# Side-chain replacements in a minibinder against adenosylcobinamide kinase

The site on bacterial adenosylcobinamide kinase asks one binder to satisfy several kinds of chemistry. Helices present aliphatic and aromatic side chains that cost little to strip of water, while neighbouring loops expose backbone groups and charges that need polar partners once covered. The starting design is a 70-residue minibinder with three helices. All structures and outcomes here come from computational prediction, not measurement.

Target sequence: MAELVLISGGSRSGKSDFARQLAESLAGPHIFLATCPDVDDEMAERIQRHREQRRNSGWQTIEEPQDPAGALARCPDGATVLIDCLTLWVSNLMYKAGLQERHLDEDEVLEKTEQLADAARRHRGAVIMVTGEVGQGVVPDNRQARLYRDLVGRCNQCMGSRADAVYLVSCGIPLQLKGK

Starting binder sequence: SDDDSEDEALFAAEAIVRLAMVGYSPDDVEEVARFMRDMARIMADDLDDVDVEDLIELIKERYERRRRRR

Backbone model:
């Protein structure tokens, strides 16, 4: 039935490679659901050129910075969907709130994370989500950076409680924290 | 691969720039620099290809461009 996997790790941990390998081991068409930020035209062209030079053959890409739950709901049955990543997604939500001259808070992050988890449970196929590990290192001095770190942490905790399996990837090695 | 890491750095830099633009005045150079360093540690430990001073200049340019479009 539906299976929800959360993959966490630090920068250069190998988490994206592990997520890709896991998705490729599963059935169905493979969909890459990117939460990359909306960028201006100049940056978009640079990013597109880099991706075209390193094409992931056989994968369909959907770009949705704000509403991955809605994008997931439109994915075909049987597809394995890799959502990359929750870290950038939270940054997009925070940016949108800032454009509206309001602060993103934990209640909204939890609501949107639950909506995404519910969409993943309704999807007929595997859903794999990548996120960043933010609980280590020095606590940021800057208030906005601290808020961002706290909101990502809250999102990760919520999604980790909803996932069937959770992995922490370190040194290129996945450690399963939850499930079997 | 190295190219996938470059794409991740570009996305992280864009996210950091956008959050700086909504959180600070571009004239608050010291606060923006501190924010950017803290965010780099959170989002991508290996933003070695991105100079903070270059990001500050990019923020100022985008802030001026957005202001003119309004």

Each variant is compared with its parent, the best design up to that point. Replacements are always in the binder, and they come in pairs, so their individual effects are not separated.

(1) The replacements are L19N and D38I. Binder L19 rests against target M94 and Y95, while binder D38 hydrogen-bonds to the backbone of target D141 and N142. The variant ranks far lower and has no reliable predicted arrangement. The pair plausibly mismatches both sites, putting an amide on a nonpolar patch and a hydrocarbon against polar backbone.

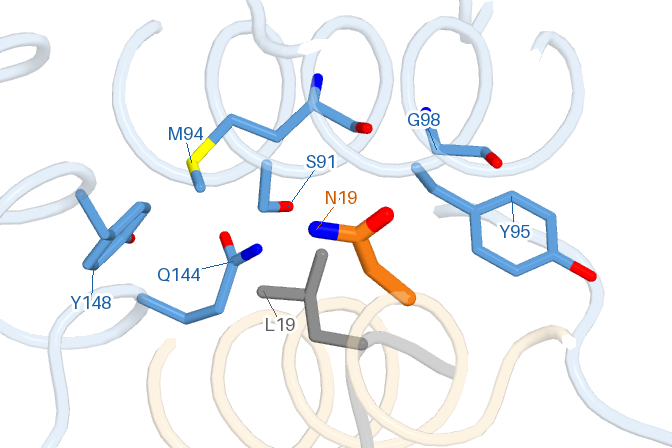
L19N near target M94, Y95 and Q144, with the old side chain in gray, the new one in orange and target residues in blue. Only one of the repeated predictions is pictured each time, with dashes for its possible hydrogen bonds; a bond that most other predictions lack is treated as absent in the text.

(2) E6Y and R34Y introduce two tyrosines. Binder E6 lies against target H50, and binder R34 only grazes target D141. The pair is predicted to destabilize the complex greatly, leaving its geometry uncertain. The sparse original contacts do not explain so large an effect.

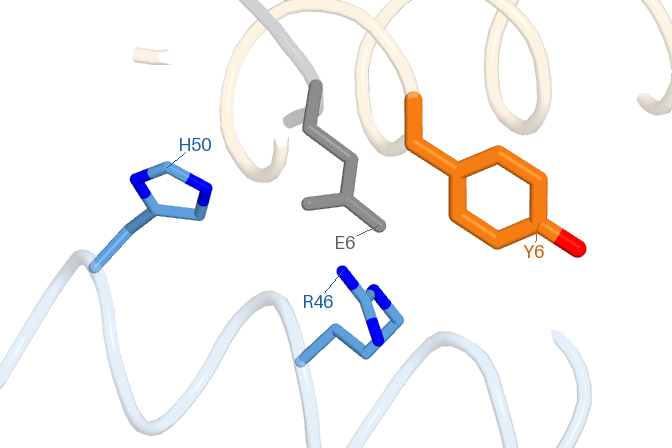
E6Y beside target R46 and H50.

(3) F35I and D38E alter neighbours on the second helix. Binder F35 covers target N142, Q144 and A145, beside the backbone hydrogen bonds made by binder D38. This variant ranks far below the parent, with no dependable placement. Isoleucine lacks the flat ring, and glutamate may carry its carboxylate too far for the same bonds.

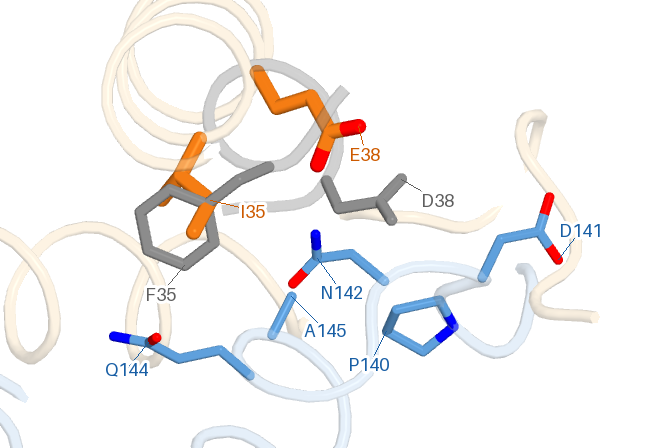
D38E and F35I, overlaid on the parent's pose, with target P140, D141, N142, Q144 and A145.

(4) F11M and R18F change the first helix. Binder F11 sits among target C36, P37, I47 and L88; binder R18 lies along target P37 and Y95 and hydrogen-bonds to the backbone of target D38. A large destabilization is predicted, and the binder's position is unresolved. Losing either a rigid ring or a hydrogen-bond donor could be responsible.

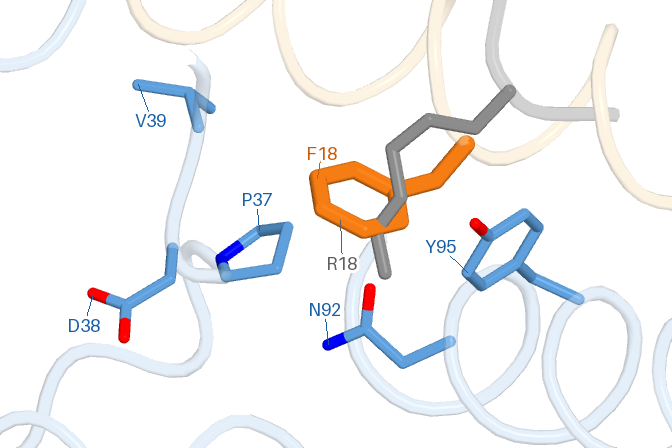
R18F among target P37, D38, N92 and Y95.

(5) E14R reverses a charge that lies against target P37 and V39, and F35W enlarges the ring over target N142, Q144 and A145. The ranking falls steeply. No trustworthy structure emerges, but both new side chains are bigger and may not fit the available space.

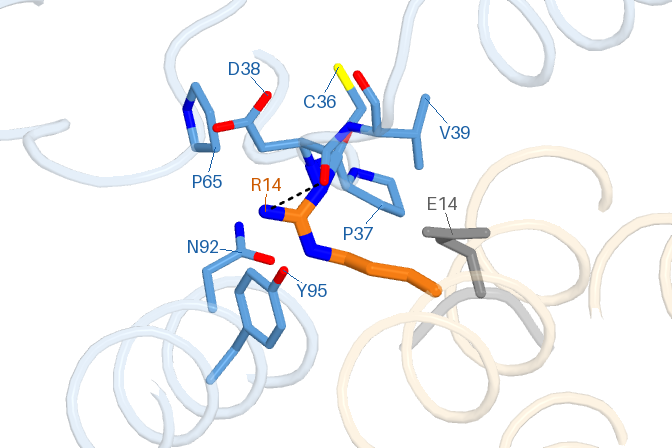
E14R near target P37, D38, V39 and Y95.

(6) E14D shortens the same glutamate, while I42L reshapes a side chain touching target P140, A145, Y148 and R149. The variant ranks much lower, without a well-defined complex. Both replacements preserve chemical class, which suggests that reach or branching matters at one or both positions.

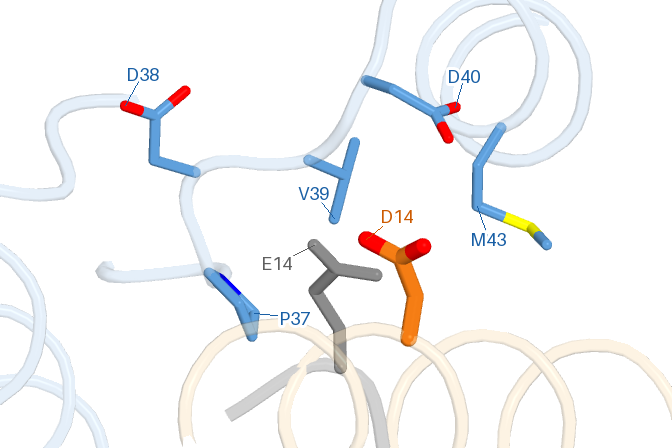
E14D near target P37, V39 and M43.

(7) D7E lengthens the binder's hydrogen-bond partner for target H50, and M43E puts a charge where binder methionine meets target Y148. The prediction is a strongly destabilized complex of uncertain geometry. Desolvating a carboxylate against an aromatic ring is one likely cost.

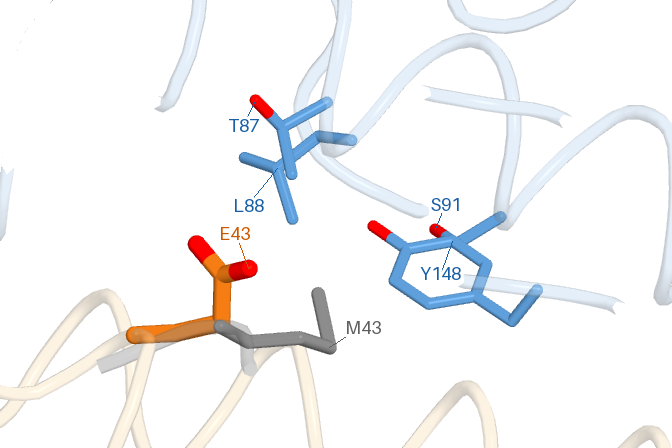
M43E, overlaid on the parent's pose, with target T87, L88, S91 and Y148.

(8) The replacements are V22Y and R34K. Binder V22 nestles against target Y95, G98 and L99, whereas binder R34 has only its marginal contact with target D141. The variant ranks lower. Binder K34 stays peripheral, and binder Y22 keeps target Y95 and L99 but loses G98. New contacts elsewhere, including binder M43 with target T87, do not compensate. A ring may be too large for the shallow spot beside the glycine.

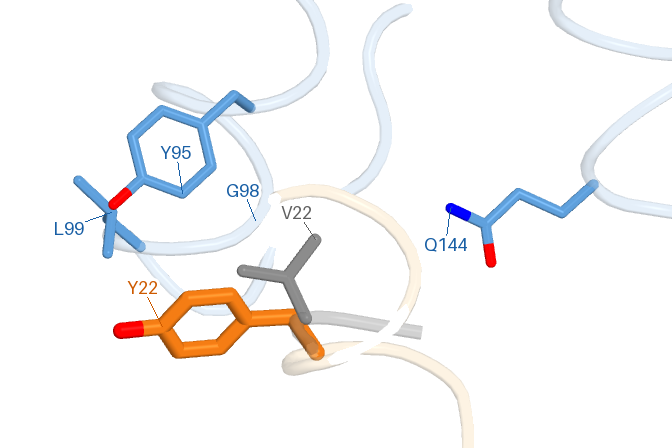
V22Y with target Y95, G98, L99 and Q144.

(9) E8S replaces a glutamate hydrogen-bonded to target S16, and F35H replaces the phenylalanine over target N142, Q144 and A145. Together they are predicted to destabilize the complex severely. Neither new residue holds a consistent contact, although binder R18 now rests against target D38. Serine may be too short, and histidine too polar to substitute for a phenyl ring.

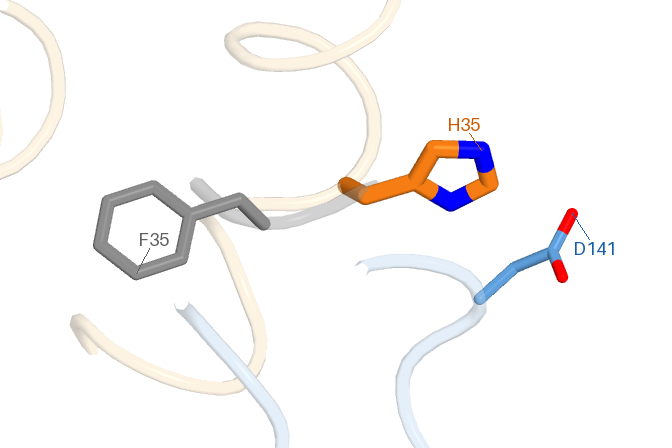
F35H near target D141, with the parent binder overlaid on the variant's pose.

(10) R18I and V22T change two residues that both touch target Y95; the arginine also bonds to the backbone of target D38. The variant ranks far lower and cannot be placed with confidence. Isoleucine offers no side-chain hydrogen bond, while threonine adds a hydroxyl to a largely nonpolar contact, and either may contribute.

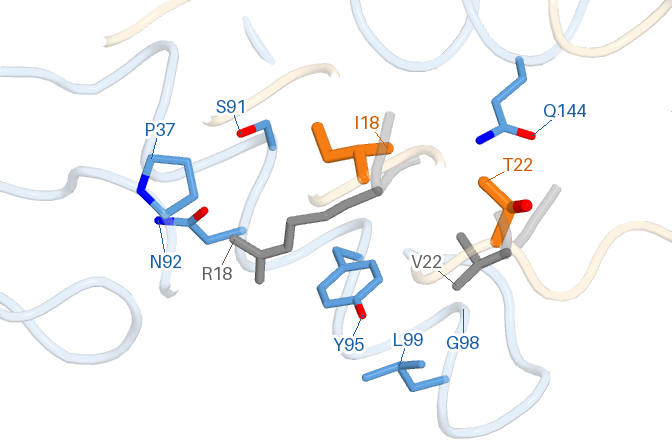
R18I and V22T, overlaid on the parent's pose, with target P37, N92, Y95, G98 and L99.

(11) The replacements are D4E and A9L. Binder D4 forms a salt bridge with target R20 but lies near the like-charged target D17, and binder A9 has no persistent contact. The variant ranks far higher and becomes the parent. Binder E4 loses the bridge and remains near target D17, while binder L9 still has no steady partner, so direct contacts do not explain the gain.

Elsewhere, salt bridges form from binder D7 to target R46 and from binder R62 to target E42. Binder F11 exchanges target L88 for target M43, and the hydrogen bonds from binder E8 to target S16 and from binder R18 to target D38 disappear. Glutamate and leucine both suit helices, so an indirect effect on the first helix or its seating is plausible.

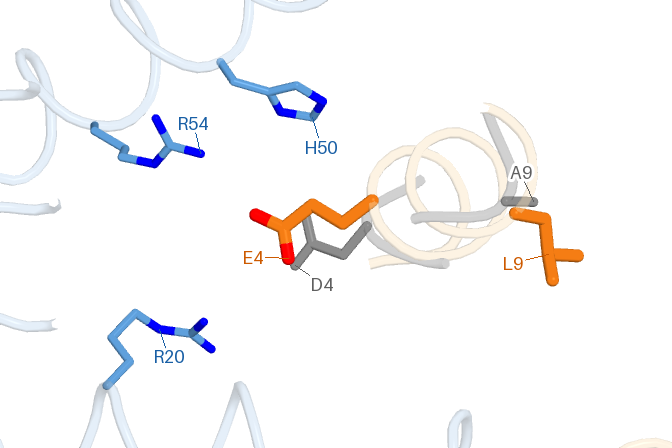
D4E and A9L with target R20, H50 and R54.

(12) M43Y and R65K are made in the new parent, where binder M43 touches target Y148 and binder R65 pairs with target E42. The complex is predicted to be greatly destabilized, and its arrangement is unclear. A rigid ring may not fit where methionine can bend, and lysine may not reproduce arginine's salt-bridge geometry.

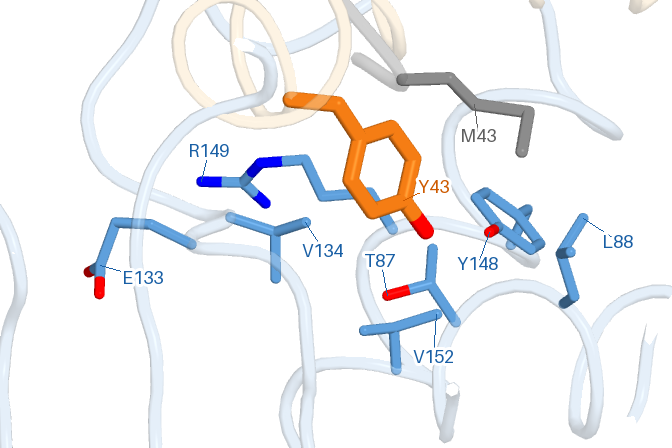
M43Y, overlaid on the parent's pose, with target T87, L88, Y148 and V152.

(13) D7V removes a carboxylate that engages target R46 and H50, and V22F enlarges the side chain against target Y95, G98 and L99. This variant ranks below the parent. Binder V7 keeps only a packing contact with target H50, and binder F22 loses target G98, as tyrosine did. Lost polar bonds and a poorer fit probably outweigh a new salt bridge between binder D49 and target R12.

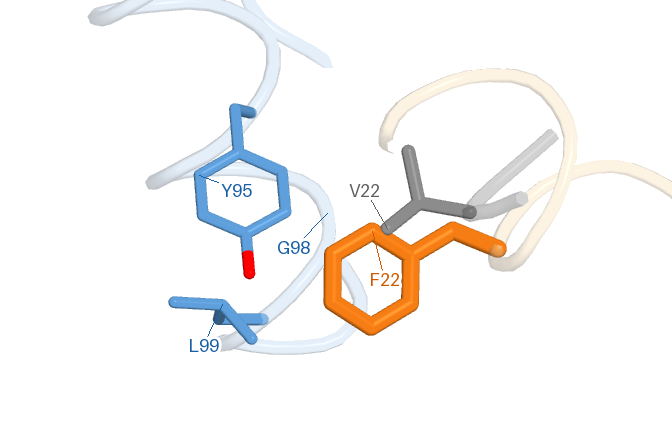
V22F with target Y95, G98 and L99.

(14) The replacements are L19W and D45N. Binder L19 contacts target M94, Y95 and, through its own backbone, Q144; binder D45 hydrogen-bonds to the backbone of target S11. The pair is predicted to destabilize the complex. Binder W19 touches target M94 and Y148 but gives up Y95 and Q144, while binder N45 bonds to the backbone of target S11 and E133. Binder F35 also loses target A145, suggesting that the bulky indole disturbs the local fit.

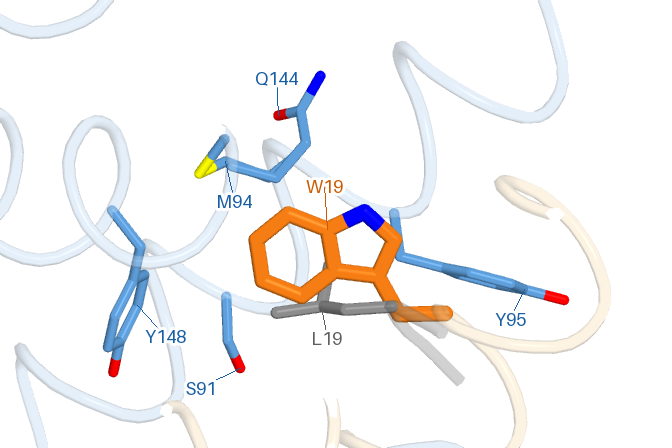
L19W among target M94, Y95, Q144 and Y148.

(15) M39P replaces a residue lying against target A145 and Y148, and R65M removes the charge paired with target E42. The variant ranks much lower, with no credible docked structure. Proline is likely to distort the second helix, and methionine cannot form a salt bridge.

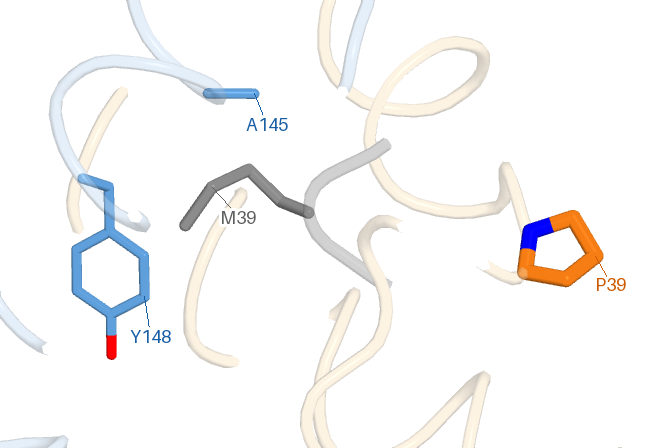
M39P, overlaid on the parent's pose, with target A145 and Y148.

(16) R34E and D46E introduce two glutamates. Binder R34 now touches target N142, while binder D46 lies against target G10 and hydrogen-bonds to the backbone of target S11, R12 and S13. The pair is predicted to stabilize the complex, and both replacements carry forward. Binder E34 hydrogen-bonds to target N142 despite the nearby negative charge of target D141. Binder E46 reaches target T87 and G132, and its backbone bonds to target K15. Binder A44, L47 and D48 gain contacts with target S11, T87 and R12, respectively, so a better seating of this whole segment may contribute.

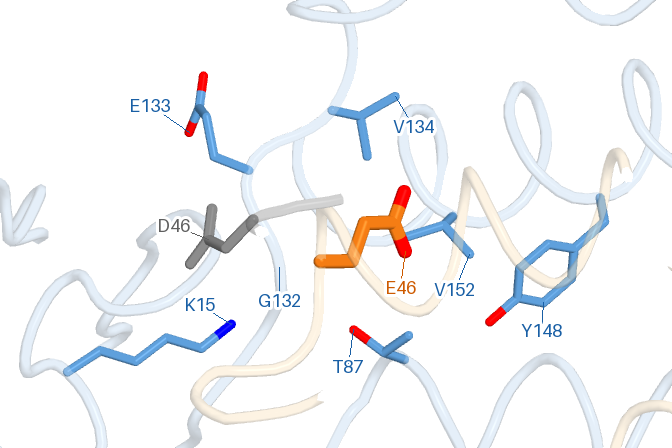
D46E with target K15, T87, G132 and E133, with the parent binder overlaid on the variant's pose.

(17) F11Y adds a hydroxyl to the ring lying among target C36, P37, V39, M43 and I47, and D49L removes a salt bridge to target R12. The ranking is essentially unchanged, and the parent is retained. Binder Y11 keeps all those contacts except target M43, while binder L49 has no lasting partner. Binder D7 switches its salt bridge from target R46 to target R54. The ring site appears to tolerate a hydroxyl and the R12 bridge appears dispensable, although opposing effects could cancel.

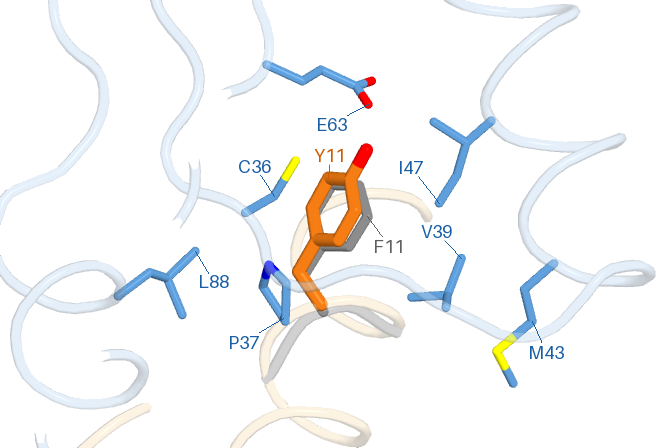
F11Y among target C36, P37, V39, M43 and I47.

(18) The replacements are D3I and V22T. Binder D3 forms a salt bridge with target R46, and binder V22 contacts target Y95, G98 and L99. The variant ranks lower. Binder I3 only brushes target H50, whereas binder T22 retains all three contacts. Binder L47 and D48 lose their contacts with target T87 and R12. The missing charge or the added hydroxyl could account for the decline.

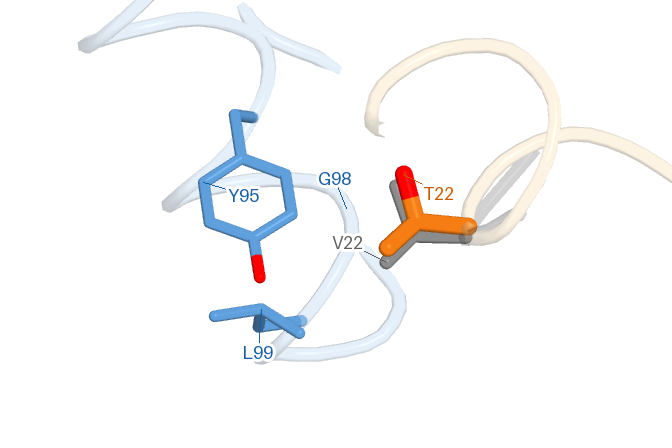
V22T with target Y95, G98 and L99.

The best design overall is variant 16, which carries D4E, A9L, R34E and D46E. It ranks far higher than the starting design, and its interface is predicted with confidence.

Final binder sequence: SDDESEDELLFAAEAIVRLAMVGYSPDDVEEVAEFMRDMARIMADELDDVDVEDLIELIKERYERRRRRR

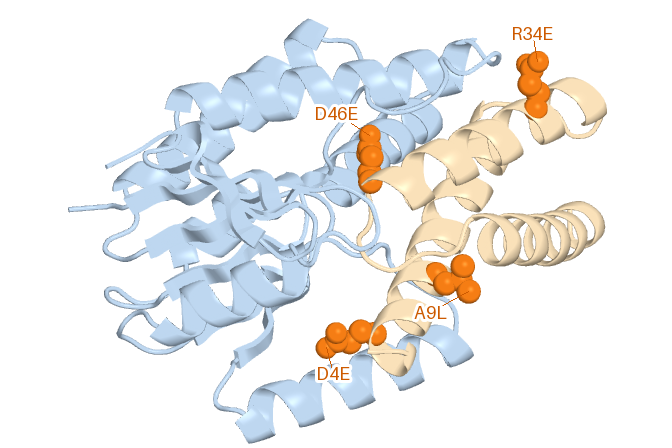
The final complex, with the target in pale blue, the binder in pale orange and side chains that differ from the start as orange spheres.

The predictions favor closely sized nonpolar side chains at the centre of this interface. Target P37, V39 and I47 accept phenylalanine or tyrosine at binder position 11. The patch from target M94 to L99 suits binder L19 and V22, and the surface around target A145 and Y148 suits binder F35, M39, I42 and M43.

Around these, the predictions favor specific polar partners. Binder D3, E6 and D7 face target R46, binder R62 pairs with target D40 and E42, and binder R18 lies along target Y95 while bonding to target N92. Binder E34 and D38 engage the loop at target N142, and binder residues 44 to 48 supply backbone groups and carboxylates along target S11 to S16. Helix-forming E4 and L9 are favored as a pair, despite offering little direct contact.

Within the limits of paired replacements, the predictions argue against larger rings at binder positions 19, 22, 35 and 43, added polarity in the nonpolar patches, proline within the second helix, and changes to the length or chemistry of binder E14, R18 and D38.